A tyrosine on one helix of the target, a nitroreductase family protein from Alistipes, marked the binding site, beside a largely hydrophobic face of β-strands edged by charged loops. The binder was a nanobody of 126 residues. Nothing was measured experimentally: all structures and binding outcomes were computational predictions.

The target sequence was: MGRRRHQPPRQDRLTAPSALALYPVRVYAFFAEGVYRYDARTHKLVRVLEGDRRKLTGMQDFVFAAPLNLVYLADRTVYEGRNIPAEHVRYLCGQDAAGYAENVNLYTAGHGLRSITRGSVPEAELLAALGLEPARWFVALAQTVGK

The starting nanobody was: QVQLVESGGGSVQAGGSLRLSCAASGNTSDIVIRGWFRQAPGKEREGVAALFSIIGFPYYADSVKGRFTVSLDNAKNTVYLQMNSLKPEDTALYYCAAIRFKNVSLSLDPSKYDYWGQGTQVTVSA

In silico complex, binder last:
Amino acid sequence: MGRRRHQPPRQDRLTAPSALALYPVRVYAFFAEGVYRYDARTHKLVRVLEGDRRKLTGMQDFVFAAPLNLVYLADRTVYEGRNIPAEHVRYLCGQDAAGYAENVNLYTAGHGLRSITRGSVPEAELLAALGLEPARWFVALAQTVGK
Amino acid sequence: QVQLVESGGGSVQAGGSLRLSCAASGNTSDIVIRGWFRQAPGKEREGVAALFSIIGFPYYADSVKGRFTVSLDNAKNTVYLQMNSLKPEDTALYYCAAIRFKNVSLSLDPSKYDYWGQGTQVTVSA
């Protein structure tokens, strides 16, 4: 069996680093007009829901009024076959989500915007609305952006 | 309050490349979506690409996916459109546009954009 060559990163990977280069986190952006998922393979934000679904991303009035809410959903199946304990999978996904959230924090600080990371999300309702299985997906982090 | 100035247009043979630039100036702190639109003679203005600056995610019209790349240089406050594998049907006046954070929309609908440049001509000969 030949040596594997070092390869450049794939074009469909996000700019934030990923532990073990598995990229389990999907970014969902909630606007007043709809919900979009970033598809790294097509380089598109894909609209996945119409209308204002910001109430699915938190429990407080400032969330419902903010122009942008981000939800970082993690796919635990990307770790199948890796013999990694479930608690450590959640830890790794949290690290990956925090990387994306910190990029947002840096942007907002440089542009006179405010951001706040959050853990409180009505997860069952959110996953159901997105058609995502709770056995596979979980909320790693949420983030509200405002002025 | 915000000025957008395009540059980099020109003439090129089919299969060629061009890079458009859009420099932003003024109070740009609330600009979070930057987009490229185009309008060919006798046609409606259409969305080409947009960049959701807060998370750095690009969004493309199907007609240009894989051929065009949008990017942002934060230090220069400039968004770029790299256009490769150009076709005669890409011939158009290309506009830079932007959306204020308060009115955020990822639609490539021109009516959603708050600020516009004057446009730069791209001509692709067969």

Numbering ran sequentially along each chain, not by an antibody scheme. In the starting model, the binder's CDR2 lay across the target's strands and helical Tyr107, CDR1 reached Tyr107, His111 and Lys147, and CDR3 covered the patches around Phe31 and Pro67. Each trial made one mutation in the working design, the best design up to that point.

Predicted binding by the first variant, Phe52 to Ser in CDR2, trailed that of the working design. The phenyl ring had rested against the target's Phe31 and Leu68, whereas serine kept no lasting contact. The binder shifted, gaining some contacts and losing others, which suggested that the ring had helped to seat it.

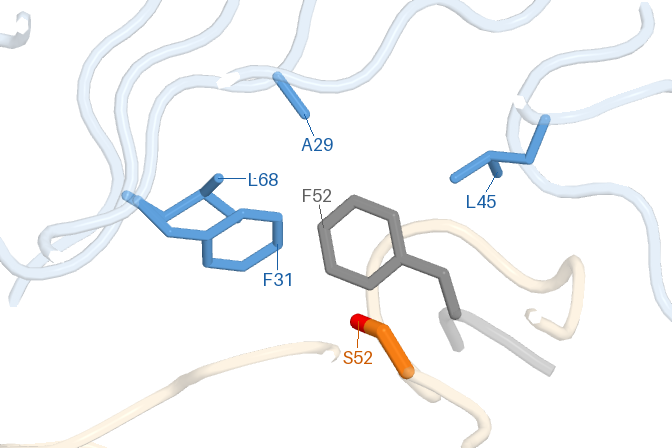
Binder Phe52 to Ser, with the old side chain in gray, the new one in orange, and target Ala29, Phe31, Leu45 and Leu68 in blue. The close-ups each come from a single predicted structure, whose polar contacts are dashed; the text counts only contacts that most of the models share.

Against the target, the Phe57 to Pro form was predicted to perform far worse than the working design. This CDR2 phenylalanine had spanned the target's Leu14, Val27, Tyr38 and Leu45, and the variant could not be placed reliably. Proline removes a broad aromatic surface and constrains the backbone, and either effect may have been responsible.

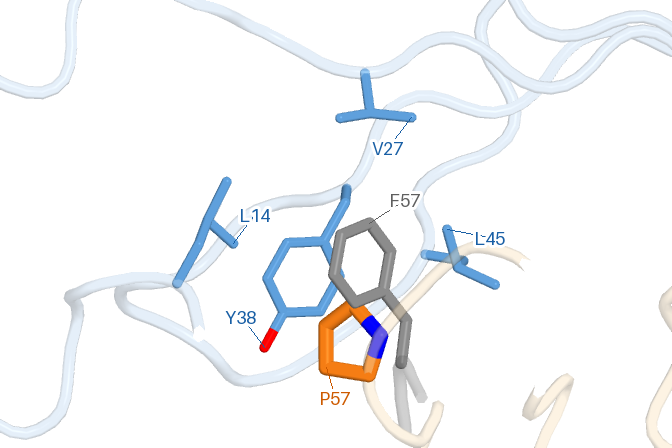
Phe57 to Pro, overlaid on the earlier pose, with target Leu14, Val27, Tyr38 and Leu45.

With Phe101 to Tyr in place in CDR3, modelled binding was weaker than for the working design. Phenylalanine had touched the target's Pro67, Leu68, Leu113, Val145 and Gly146. Tyrosine retained only Pro67 and Leu113 as the binder moved, probably because the added hydroxyl fitted poorly in this nonpolar patch.

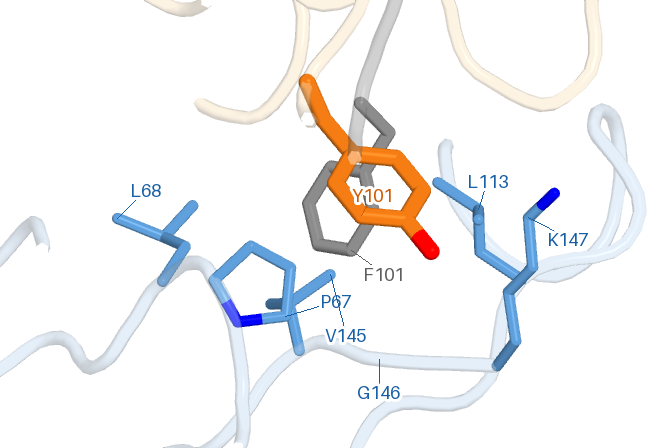
Phe101 to Tyr, with target Pro67, Leu68, Leu113, Val145, Gly146 and Lys147.

Computed affinity after Ser53 to Ile stood below that of the working design. Both side chains lay against the target's Tyr107, but the binder's neighbouring Ile54 lost contact with target Leu68. The branched side chain may have disturbed CDR2 without finding a new partner.

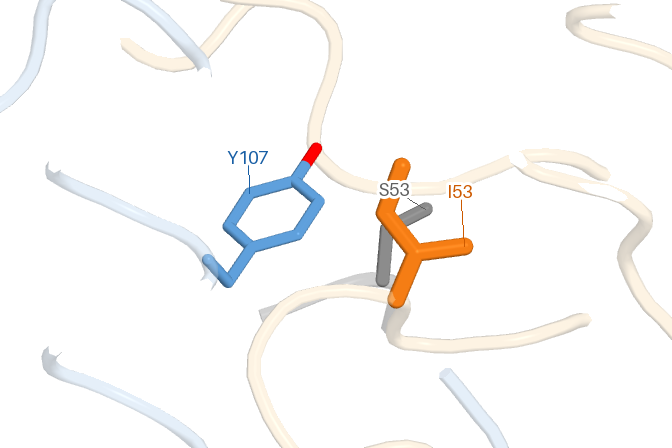
Ser53 to Ile, beside target Tyr107.

Changing Pro58 to Tyr presumably made the nanobody inferior to the working design in predicted binding. This CDR2 position exchanged the target's Tyr38 for His43, and the binder's adjacent Tyr59 parted from target Leu45. The compact, rigid proline may have held this stretch in a more suitable shape.

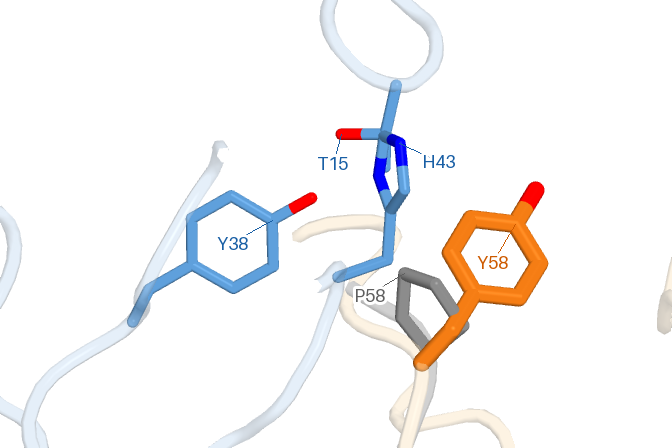
Pro58 to Tyr, with target Thr15, Tyr38 and His43.

Modelled binding by the Leu106 to Trp variant resembled that of the working design, and the mutation was not kept. Like leucine, tryptophan at this CDR3 position met the target's Tyr36 and Leu45. A backbone hydrogen bond to target Glu33 disappeared, while binder Pro58 traded its packing against target Tyr38 for a backbone hydrogen bond, so gains and losses perhaps cancelled.

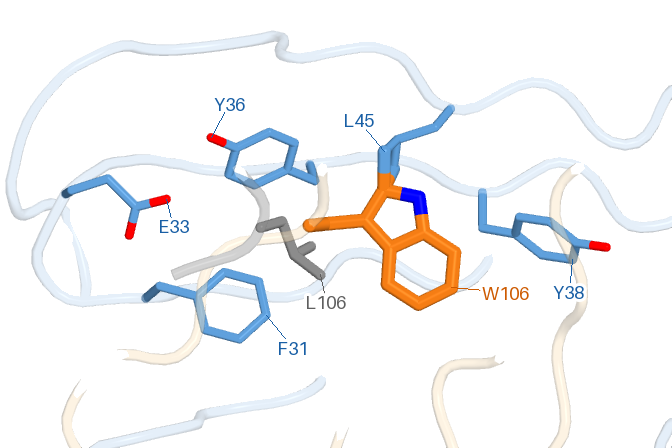
Leu106 to Trp, with target Phe31, Glu33, Tyr36, Tyr38 and Leu45.

The binder's Val104 to Lys form performed far worse than the working design in the predictions. This CDR3 valine had leaned on the target's Phe31, and no dependable arrangement of the complex emerged with lysine. A likely reason was the cost of drawing a charged group out of water onto a hydrophobic surface.

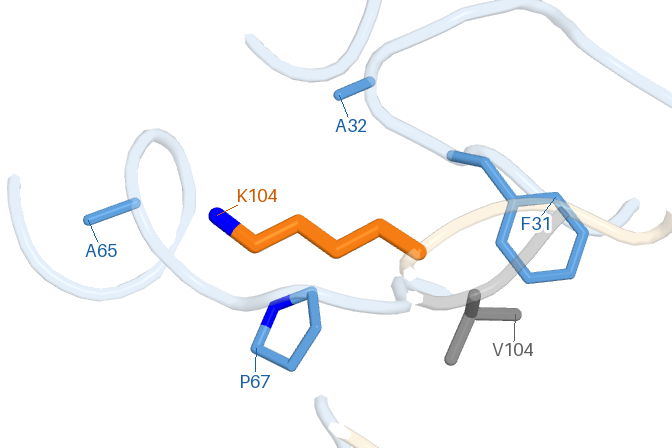
Binder Val104 to Lys, with target Phe31, Ala32, Ala65 and Pro67.

With Ile54 to Thr in CDR2, predicted binding was far weaker than for the working design. Isoleucine had bridged the target's strand residue Leu68 and its helical Val104 and Tyr107. The variant's placement was uncertain, but a shorter side chain bearing a hydroxyl would plausibly have filled that nonpolar space poorly.

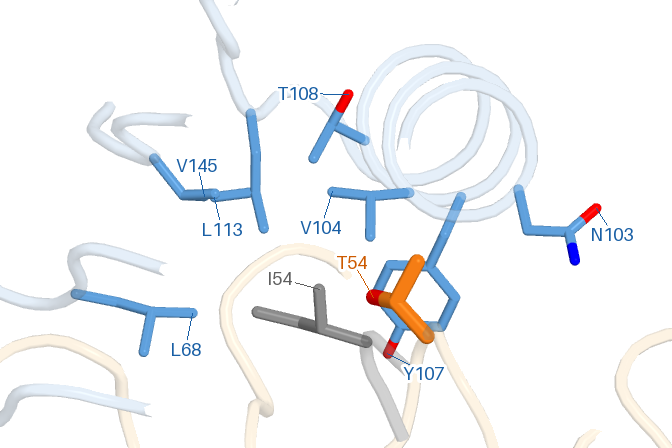
Ile54 to Thr, overlaid on the earlier pose, with target Leu68, Asn103, Val104, Tyr107, Thr108, Leu113 and Val145.

Expected affinity after Phe52 to Tyr fell far below that of the working design. Only a hydroxyl was added to the ring that had met the target's Phe31 and Leu68, yet no trustworthy complex resulted. Together with the serine result, this suggested that the position needed hydrophobic bulk without a polar tip.

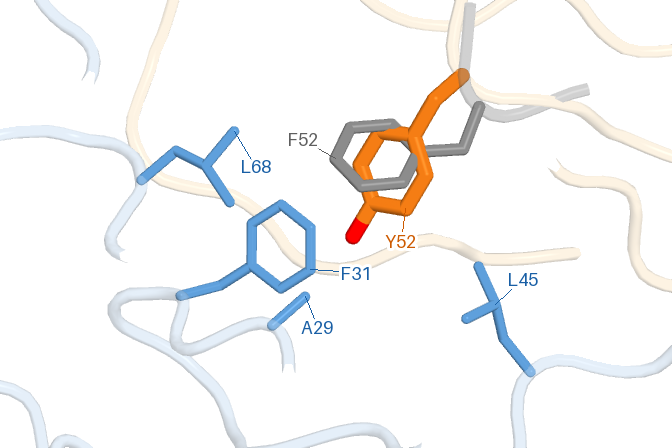
Phe52 to Tyr, overlaid on the earlier pose, with target Ala29, Phe31, Leu45 and Leu68.

In terms of predicted binding, Lys102 to Glu in CDR3 made the nanobody superior to the working design. Lysine had found no stable partner, whereas glutamate formed a salt bridge with the target's Lys147, so the reversed charge seemed to suit this edge of the site. Binder Pro58 also switched from packing against target Tyr38 to a backbone hydrogen bond with it. The mutation was carried forward.

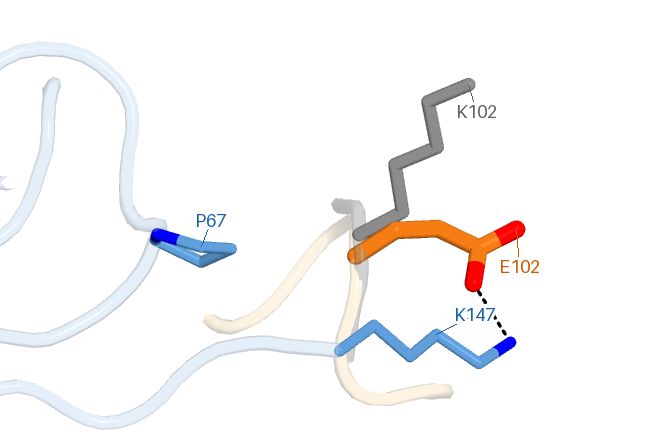
Lys102 to Glu, with target Pro67 and Lys147.

Computed binding by the Ile31 to Phe variant resembled that of the new working design, which was retained. This CDR1 residue hydrogen-bonded to the target's Tyr107 through its backbone in both cases, which may explain why the side chain mattered little. Elsewhere, among other small changes, binder Asn74 gained a hydrogen bond to target His111 and binder Ser105 lost one to target Glu33.

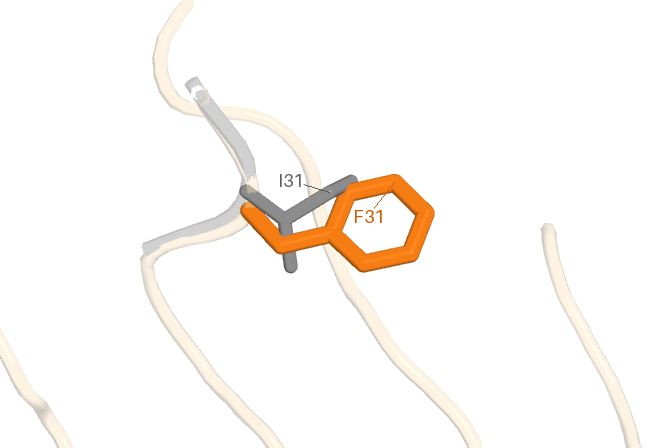
Binder Ile31 to Phe, with no target residue near enough to be drawn.

The Ile55 to Thr form was predicted to perform worse against the target than the working design. In CDR2, isoleucine had reached both Leu70 and Val104 of the target, while threonine reached only Leu70. As at position 54, a smaller and more polar residue appeared less able to link strand and helix.

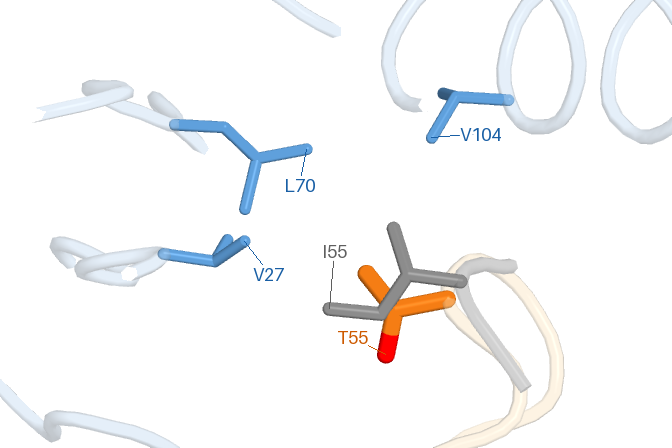
Ile55 to Thr, with target Val27, Leu70 and Val104.

With Phe101 to Trp in place, modelled binding was weaker than for the working design. Tryptophan kept all of phenylalanine's partners and added the target's Lys147, but binder Pro58 lost its backbone hydrogen bond to target Tyr38. The larger ring may have been accommodated at the expense of the fit elsewhere.

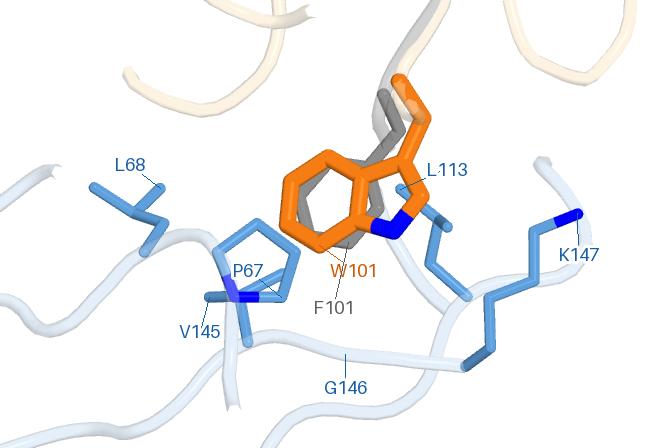
Phe101 to Trp, with target Pro67, Leu68, Leu113, Val145, Gly146 and Lys147.

Predicted affinity after Phe101 to Leu stood above that of the working design, and the mutation was kept alongside Glu102. Leucine held the target's Pro67, Leu113, Val145 and Gly146 but released Leu68, while binder Phe52 and Pro58 lost touch with target Phe31 and His43, respectively. These losses did not explain the gain, although the tyrosine and tryptophan results were consistent with a patch that preferred a smaller nonpolar residue.

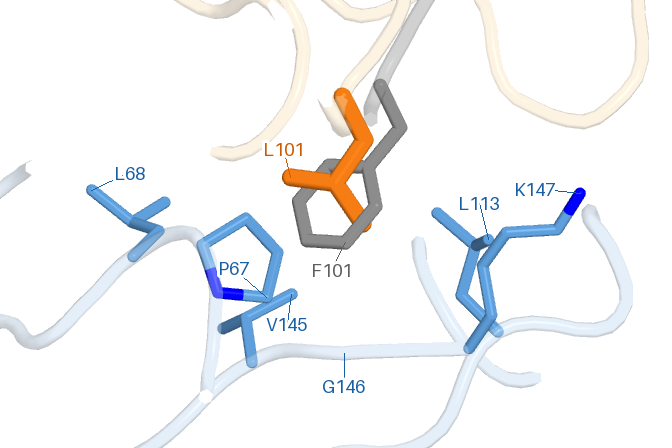
Phe101 to Leu, with target Pro67, Leu68, Leu113, Val145, Gly146 and Lys147.

Changing Ser105 to Gly in CDR3 presumably left the nanobody inferior to the working design in computed binding. Serine had hydrogen-bonded to the target's Glu33, whereas glycine only grazed Glu33 and Tyr36. A hydrogen bond from binder Ser53 to target Tyr107 also vanished. New packing by binder Asp30 and Leu101 apparently did not compensate, and glycine may also have loosened the loop.

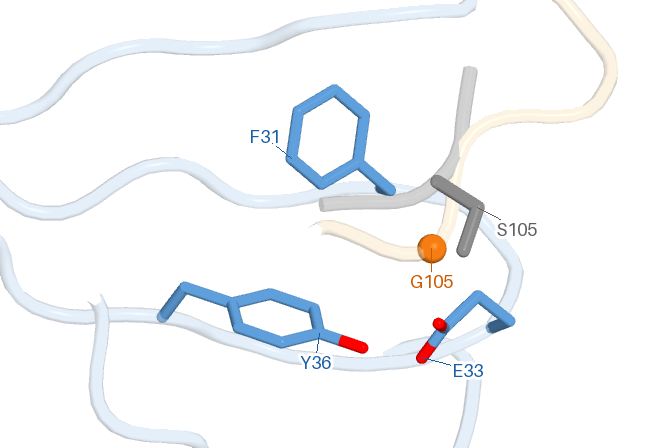
Ser105 to Gly, with target Phe31, Glu33 and Tyr36.

Predicted binding by the nanobody's Val104 to Ile variant surpassed that of the working design, and the mutation was adopted. Isoleucine preserved the contact with the target's Phe31 and extended to Leu68, while binder Phe52 and Ile55 gained target Leu70 and Tyr72, respectively. Where lysine had fared badly, one additional nonpolar carbon seemed to improve the fit.

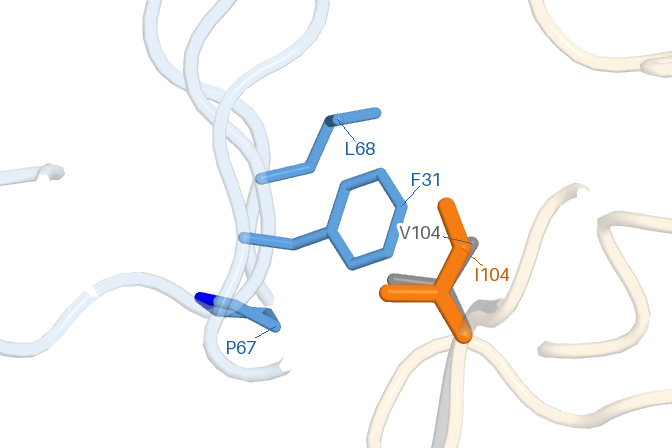
Binder Val104 to Ile, with target Phe31, Pro67 and Leu68.

The best design overall thus combined Lys102 to Glu, Phe101 to Leu and Val104 to Ile, all in CDR3. Its interface was modelled with confidence, and it was predicted to bind far better than the starting nanobody.

Its sequence was: QVQLVESGGGSVQAGGSLRLSCAASGNTSDIVIRGWFRQAPGKEREGVAALFSIIGFPYYADSVKGRFTVSLDNAKNTVYLQMNSLKPEDTALYYCAAIRLENISLSLDPSKYDYWGQGTQVTVSA

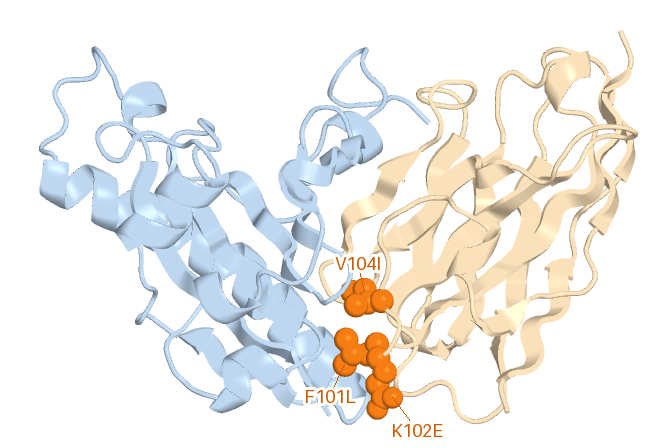
The final complex, with the target in pale blue, the binder in pale orange and the side chains that differ from the start as orange spheres.

Taken together, the predictions favored a binder with a closely fitted hydrophobic centre. In CDR2, this meant phenylalanines at 52 and 57 against the target's strands, and isoleucines at 54 and 55 between strands and helix, supported by a small Ser53 and a rigid Pro58. In CDR3, it meant medium-sized aliphatic residues, with Leu101 by the target's Pro67 and Leu113, and Ile104 on its Phe31 and Leu68, while position 106 accepted either leucine or tryptophan.

At the rim, the predictions favored Ser105 as a partner for target Glu33, and acidic residues near target Lys147, although Asp30 rather than Glu102 held that salt bridge in the final model. They disfavored polar or charged groups at binder positions 52, 54, 55 and 104, larger rings at 101, added bulk at 53 and 58, proline at 57 and glycine at 105.